User: The target is a cupin domain-containing protein from Bacillota.

Target sequence: MYGKGRAFTHCTLQPGCSIGFHLHENESETYYIYSGTGEFNDNGVISTVSAGDVTFTGAGEGHGLKNIGSEPLEFIALILYK

Starting antibody Fv, numbered sequentially along each chain: VH: EVHLVESGGALVKPGGSLKLSCAASGFTLSTRLSSWVRQTPDKRLEWVATILSVSGDTYYPDSVKGQFTISRDNAKNTLYLQMSSLKSEDTAMYYCSINYSLRKYYWGQGTSVTVSS VL: DVLMTQTPLSLPVSLGDQASISCKSSQSHVHSGGKIYVEWYLQKPGQSPKLLVYKTSNLASGVPDRFSGSGSGTDFTLKISRVEAEDLGTYYCFQPLKYSRAFGGGTKLEIK

A model of the two together, with the target as the first chain:
Amino acid sequence: MYGKGRAFTHCTLQPGCSIGFHLHENESETYYIYSGTGEFNDNGVISTVSAGDVTFTGAGEGHGLKNIGSEPLEFIALILYK
Amino acid sequence: EVHLVESGGALVKPGGSLKLSCAASGFTLSTRLSSWVRQTPDKRLEWVATILSVSGDTYYPDSVKGQFTISRDNAKNTLYLQMSSLKSEDTAMYYCSINYSLRKYYWGQGTSVTVSS
Amino acid sequence: DVLMTQTPLSLPVSLGDQASISCKSSQSHVHSGGKIYVEWYLQKPGQSPKLLVYKTSNLASGVPDRFSGSGSGTDFTLKISRVEAEDLGTYYCFQPLKYSRAFGGGTKLEIK
């Protein structure tokens, strides 16, 4: 990542699994949703995410993601430093 | 092809009850954040209920809390709004509004509720 | 409860004009690190509302790039760079926070 970031990772959440709400300091995180459906918490705004959606969480912000479907939720996580 | 069809709207007397339905086809309703929104005769829009996906957590504005209940029947792929103790101010067109993805909501055509003596 | 105040209530325009609609929230945020986000909807006569903008500035599917959303804190704006006939109708802002969701009062965009 040339010192510009720390992750570019394919992630899988099995049905019923989640990434708990958390804050990012001095970094951003982007999710690209590849397949499946999830419930996304964006600083207290709850939304449905589906394949093709892109989320962006900036420095000082928080997010969470829950797989509420019956299929794996597959996504790419990109973390870039501020 | 996605379709949403609301039904159950009627003329009722004050204090009456109604149950509205929103039948969904072309996608699985249970995996999507789902809401009821009403439009009053003066064209104002008012959110009245949300149900989260599998968790089933529900949220209401104070104006209808304890009066309205949102629910879902996954086998029928149908969203419901149970309304009780209806008042004249509940007169509106009632829409189901489905958060399909970040970039797309689907709304039905609406079902009309009139509360009048 | 978060209130959303929309101005103007009526916006008469000529085709090809720029248009600007304002939406103000009664609160600046509700959670640590959180922000008020808005969505924008267009409702044409006899139709249900259609999503134009989500998370303040992102265009929904199929929305032309003459639409833009902006804002932060309590102040939010929808702009149309060149109004077309298909853009006429009533615009609503919406704050979609989990337990305090609210629409603005609407702005009717109409030919003067």

Model: All structures and binding changes here are computed predictions, not lab measurements.

User: The first mutant pairs heavy-chain Arg32Phe with light-chain Tyr37Leu. The arginine rests against target Thr48, and the tyrosine hydrogen-bonds to target Asn43. What happens?

Model: The pair is predicted to impair binding severely, so the starting design remains the incumbent. The mutant cannot be placed reliably on the target, leaving no contacts to explain why.

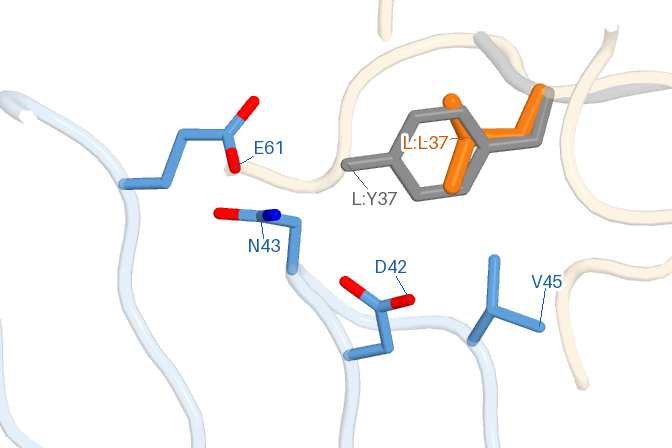
Light-chain Tyr37Leu near target Asp42, Asn43 and Glu61, with the old side chain gray, the new orange and target residues blue. Dashes in these pictures mark polar contacts in a single prediction; the discussion ignores those that don't recur across predictions.

User: What about heavy-chain Tyr100Arg and Leu102Phe? The tyrosine's backbone bonds to target Ser50. The leucine touches target Val49 and Asp53, and its backbone bonds to Thr48 and Asp53.

Model: These swaps are predicted to impair binding and are dropped. The modelled complex is again too uncertain to suggest a cause.

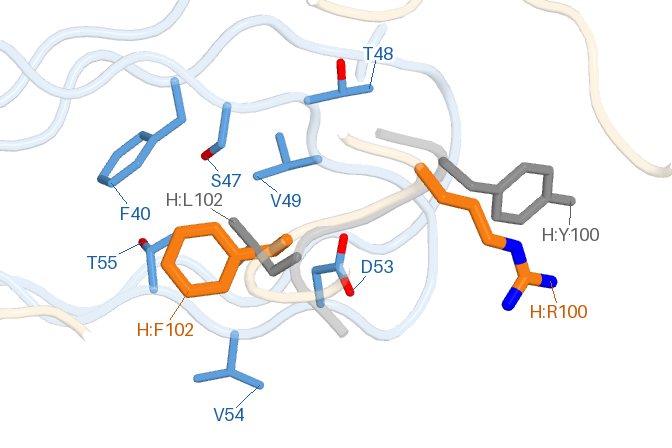
Heavy-chain Tyr100Arg and Leu102Phe with target Thr48, Val49 and Asp53.

User: And heavy-chain Ser30Arg with Val54Ala? The serine has no stable contact, while the valine leans on target Ile68.

Model: This mutant is predicted to improve binding and becomes the incumbent. Heavy-chain Arg30 hydrogen-bonds to the backbone of target Ile68, a residue that heavy-chain Thr31 now touches too. The alanine keeps its Ile68 contact and adds a backbone bond to target Glu39. Longer reach at one position and less bulk at the other may both help.

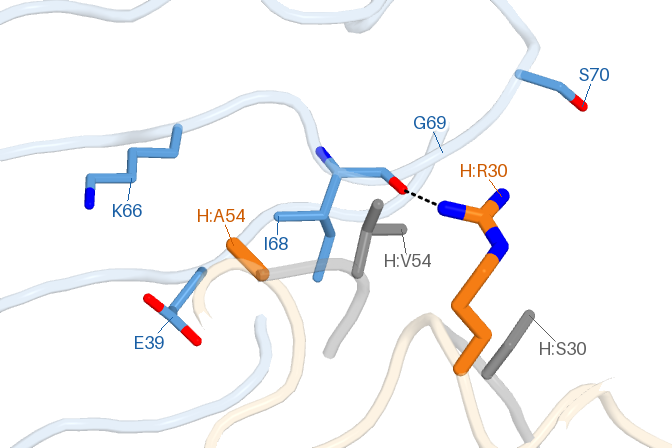
Heavy-chain Ser30Arg and Val54Ala with target Glu39 and Ile68.

User: Next are heavy-chain Thr31Asp, Ser53Thr, Ala54Glu and Leu102Ile. The first three positions cover target Ile68 and Glu39, and the leucine meets Thr48, Val49 and Asp53.

Model: Predicted binding is greatly impaired, and the incumbent stays. The isoleucine preserves the leucine's contacts, but heavy-chain Thr53 and Glu54 disengage, Asp31 only grazes the target, and Arg30 loses its bond. The added acids may be repelled by target Glu39.

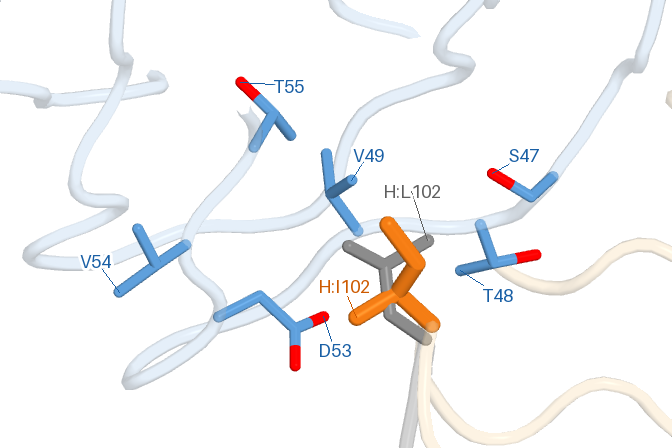
Heavy-chain Leu102Ile with target Thr48, Val49 and Asp53.

User: How do heavy-chain Arg32His and Leu33Ile fare? The arginine lies against target Thr48; the leucine touches target Ile46 and bonds through its backbone to Thr48.

Model: They are predicted to improve binding, and both carry forward. The old contacts persist, and the isoleucine also reaches target Glu39 and Ser47. Its branched shape may fit this strand better, though neither swap is tested alone.

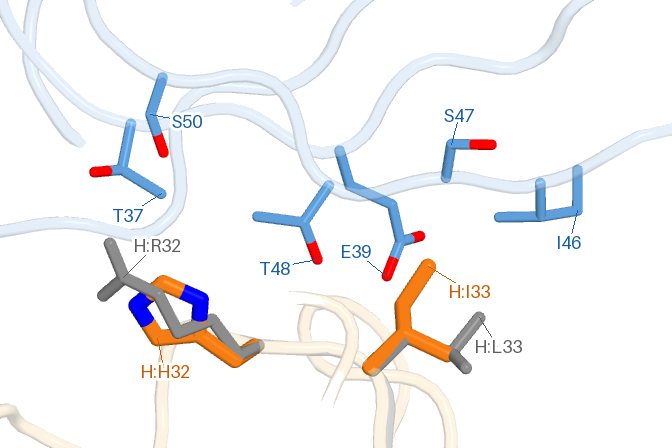
Heavy-chain Arg32His and Leu33Ile with target Glu39, Ile46, Ser47 and Thr48.

User: Consider heavy-chain His32Arg and Asn99Gln with light-chain Leu97Ser and Lys98Gln. Both heavy-chain residues contact target Thr48. Both light-chain residues meet target Gly44, and the lysine also touches Ile46.

Model: Together they are predicted to improve binding, giving a new incumbent. The restored arginine now hydrogen-bonds to target Thr37 and Ser50. Heavy-chain Gln99 keeps the Thr48 bonds and adds contact with target Ser47. Light-chain Gln98 bonds to the target backbone at Gly44 and Ile46, while light-chain Ser97 merely brushes target Val45. A richer hydrogen-bond network probably outweighs some lost packing.

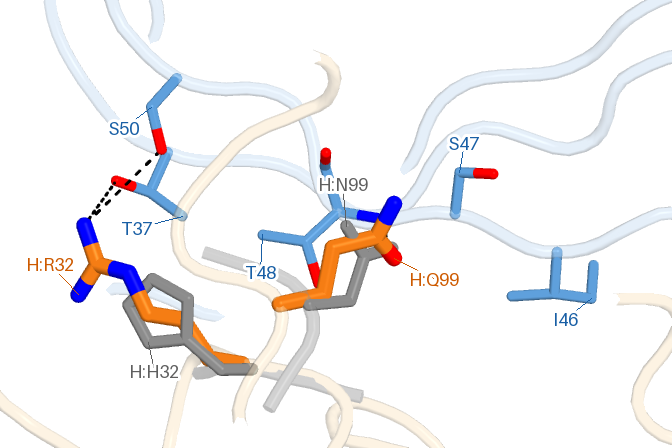
Heavy-chain His32Arg and Asn99Gln with target Thr37, Ser47, Thr48 and Ser50.

User: What of heavy-chain Ser101Asn and Leu102Ile with light-chain Ser97Thr and Tyr99Ser? The heavy-chain pair contacts target Thr48 through Ser50 and Asp53; the light-chain pair skims target Val45 and Gly44.

Model: The set is predicted to impair binding sharply and is discarded. The asparagine bonds to target Ser50 and the isoleucine trades Val49 for Ser47, while heavy-chain Arg32 loses its bonds to target Thr37 and Ser50. Competition for Ser50 is one possible cause.

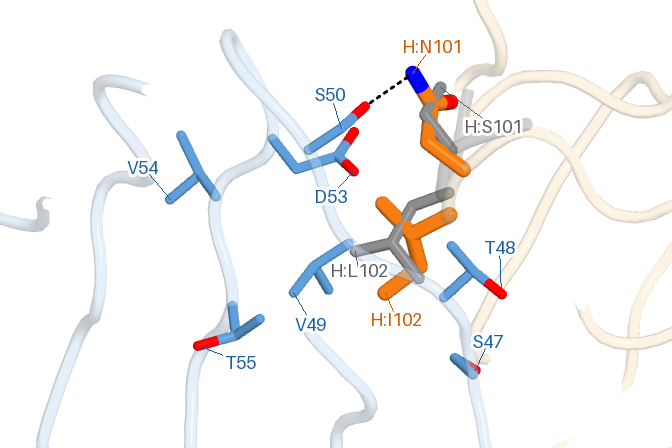
Heavy-chain Ser101Asn and Leu102Ile with target Val49, Ser50 and Asp53.

User: Take heavy-chain Ala54Gly, Leu102Gly and Arg103Tyr with light-chain Tyr37Phe. On the target, the alanine meets Glu39 and Ile68, the leucine covers Val49, the arginine forms a salt bridge with Asp53, and the tyrosine bonds to Asp42 and Asn43.

Model: A large impairment of binding is predicted, so the incumbent holds. The antibody shifts, the glycines make little contact, the salt bridge disappears, and the phenylalanine lies against target Asn43 and Glu61. Removing bulk, charge and a hydroxyl together probably releases several anchors.

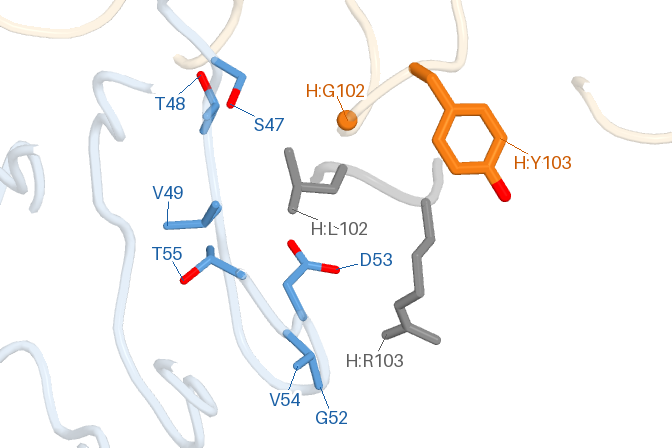
Heavy-chain Leu102Gly and Arg103Tyr with target Val49, Gly52 and Asp53.

User: How about heavy-chain Arg30Trp, Leu52Ile and Ser101Lys with light-chain Gln98Ile? In order, the old residues contact target Ile68, Ile46, Ser50, and both Gly44 and Ile46.

Model: This mutant is predicted to impair binding heavily and is set aside. The lysine gains a salt bridge with target Asp53, and light-chain Ile98 still meets target Gly44 and Ile46. However, heavy-chain Trp30 and Ile52 scarcely engage, and Arg32 loses both hydrogen bonds. The new charge pair apparently cannot compensate.

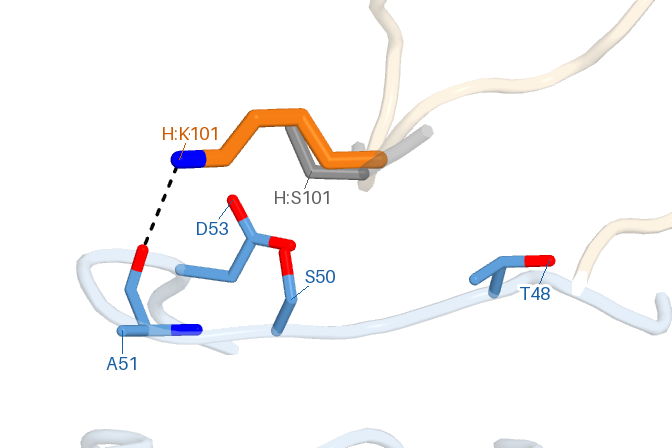
Heavy-chain Ser101Lys with target Ser50, Ala51 and Asp53.

User: And heavy-chain Gln99Asp with Tyr100Phe? The glutamine holds target Ser47 and Thr48, and the tyrosine's backbone bonds to target Ser50.

Model: Binding is predicted to be strongly impaired, so neither is kept. The aspartate retains the glutamine's contacts, but the phenylalanine loses the Ser50 bond. Heavy-chain Arg32 also loses its bonds, and heavy-chain Leu52 leaves target Ile46, suggesting that the disturbance spreads to neighboring loops.

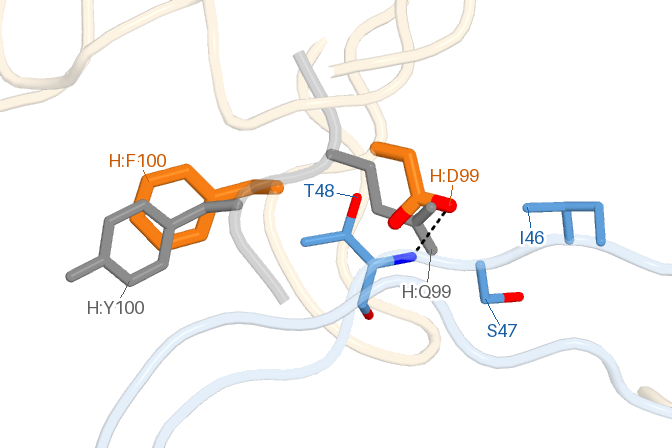
Heavy-chain Gln99Asp and Tyr100Phe with target Ile46, Ser47 and Thr48.

User: Heavy-chain Ala54Val and light-chain Ser97Leu restore two starting residues. The alanine meets target Glu39 and Ile68, and the serine brushes target Val45. What follows?

Model: The reversal is predicted to impair binding greatly, and the incumbent stands. The valine keeps Ile68 but loses the Glu39 bond, and the leucine adds nothing. Heavy-chain Arg32 loses its contacts with target Thr37 and Thr48. Extra bulk at either site may alter how the antibody sits.

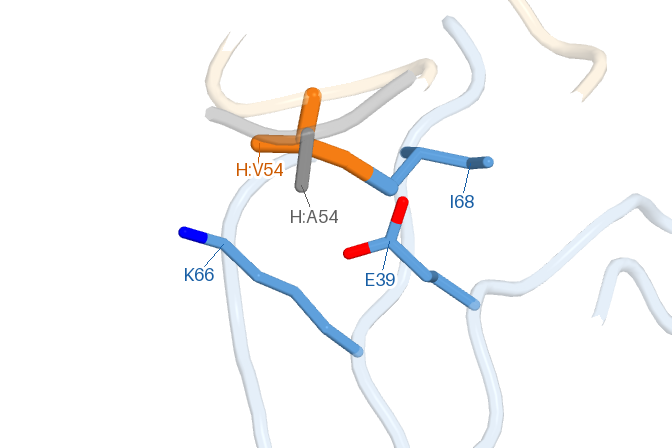
Heavy-chain Ala54Val with target Glu39, Lys66 and Ile68.

User: Now heavy-chain Ser101Lys and Arg103Lys with light-chain Lys35His and Tyr37Leu? On the target, the serine touches Ser50, the arginine pairs with Asp53, the lysine pairs with Glu61, and the tyrosine bonds to Asp42 and Asn43.

Model: The prediction is severely impaired binding, and none carries forward. Heavy-chain Lys101 reaches target Ala51 and Asp53, but both salt bridges and the tyrosine's bonds vanish. The target's acidic residues probably lack well-placed partners as a result.

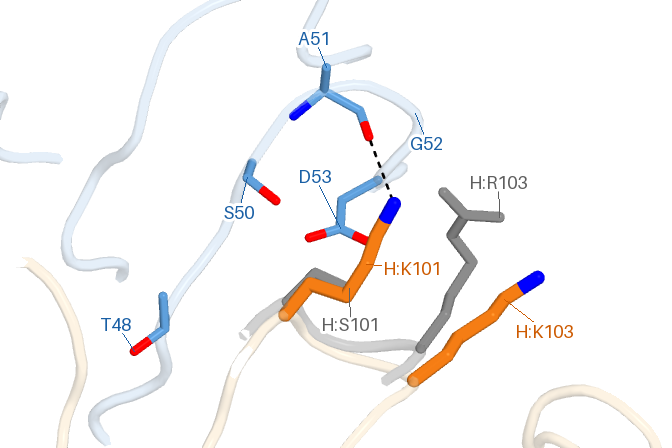
Heavy-chain Ser101Lys and Arg103Lys with target Ala51, Gly52 and Asp53.

User: What about heavy-chain Ser53Tyr with light-chain Gly33Arg, Gly34Pro and Tyr37Arg? The serine bonds to target Glu39 and the tyrosine to target Asp42 and Asn43. The first glycine has no stable contact, and the second skims Asn43.

Model: These are predicted to impair binding sharply, leaving the incumbent in place. The new tyrosine contacts target Glu39, Lys66 and Ile68, and the proline meets Asn43. Light-chain Arg33 grazes the target, while light-chain Arg37 forms salt bridges with target Asp42 and Glu61. Yet heavy-chain Ala54 loses both contacts, perhaps crowded out by its larger neighbor.

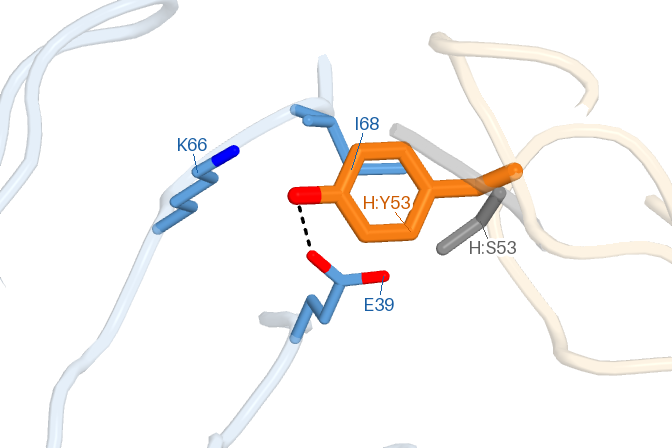
Heavy-chain Ser53Tyr with target Glu39, Lys66 and Ile68.

User: How does heavy-chain Leu52Lys do with light-chain Ser97Thr? The leucine rests on target Ile46, and the serine lightly touches target Val45.

Model: The pair is predicted to impair binding and is dropped. Neither new residue engages firmly, and bonds to target Glu39 and Gly44 are lost elsewhere. A charged lysine is probably a poor partner for nonpolar Ile46.

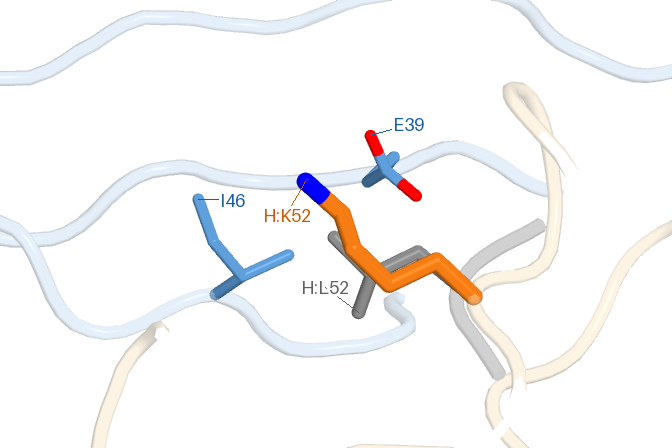
Heavy-chain Leu52Lys with target Glu39 and Ile46.

User: And heavy-chain Ala54Val with Arg103Lys? The alanine contacts target Glu39 and Ile68; the arginine lies on target Gly52 and pairs with Asp53.

Model: Predicted binding is heavily impaired, so the incumbent remains. The valine keeps the alanine's contacts, whereas the lysine bonds to the Gly52 backbone and forms no salt bridge. Losing Asp53 is a likely cause, although the valine's bulk may contribute.

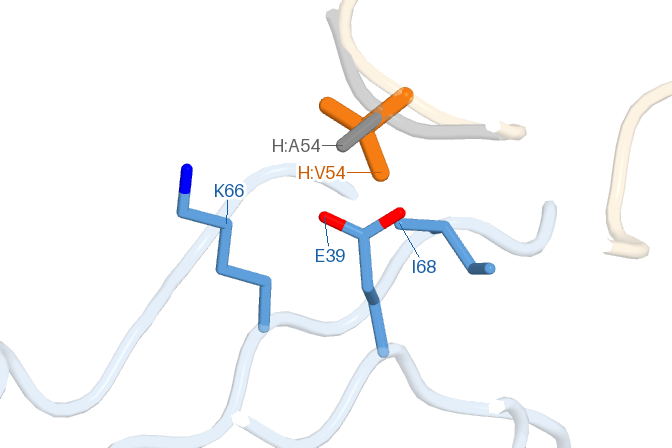
Heavy-chain Ala54Val beside target Glu39, Lys66 and Ile68.

User: Which design is best overall?

Model: The incumbent, which is predicted to bind far better than the start, with a confidently modelled interface. It carries heavy-chain Ser30Arg, Leu33Ile, Val54Ala and Asn99Gln, plus light-chain Leu97Ser and Lys98Gln.

Final sequence: VH: EVHLVESGGALVKPGGSLKLSCAASGFTLRTRISSWVRQTPDKRLEWVATILSASGDTYYPDSVKGQFTISRDNAKNTLYLQMSSLKSEDTAMYYCSIQYSLRKYYWGQGTSVTVSS VL: DVLMTQTPLSLPVSLGDQASISCKSSQSHVHSGGKIYVEWYLQKPGQSPKLLVYKTSNLASGVPDRFSGSGSGTDFTLKISRVEAEDLGTYYCFQPSQYSRAFGGGTKLEIK

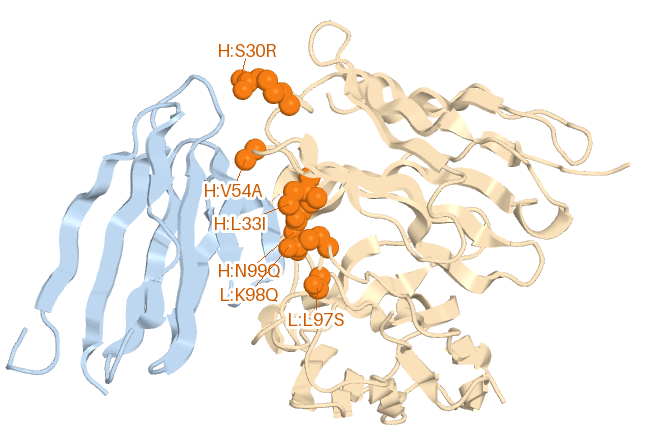
The final complex, with the target pale blue, the binder pale orange and side chains that differ from the start as orange spheres.

User: What does this target want from a binder?

Model: The predictions favor hydrogen bonds and aliphatic packing along the target strand from Ile46 to Ser50. Heavy-chain Ile33, Leu52 and Leu102 supply nonpolar side chains, while heavy-chain Arg32 and Gln99 and light-chain Gln98 supply long polar ones. Near target Glu39 and Ile68, they favor small residues at heavy-chain 53 and 54, with arginine at 30. The target's Asp53, Glu61 and Asp42 suit positive partners: heavy-chain Arg103, light-chain Lys35 and light-chain Lys55, respectively, with light-chain Tyr37 adding hydrogen bonds.

Because the swaps come in groups, these preferences are inferences. The predictions argue against acids or bulk near target Glu39, charge against target Ile46, replacing light-chain Tyr37 or heavy-chain Arg103, and changes that cost heavy-chain Arg32 its hydrogen bonds.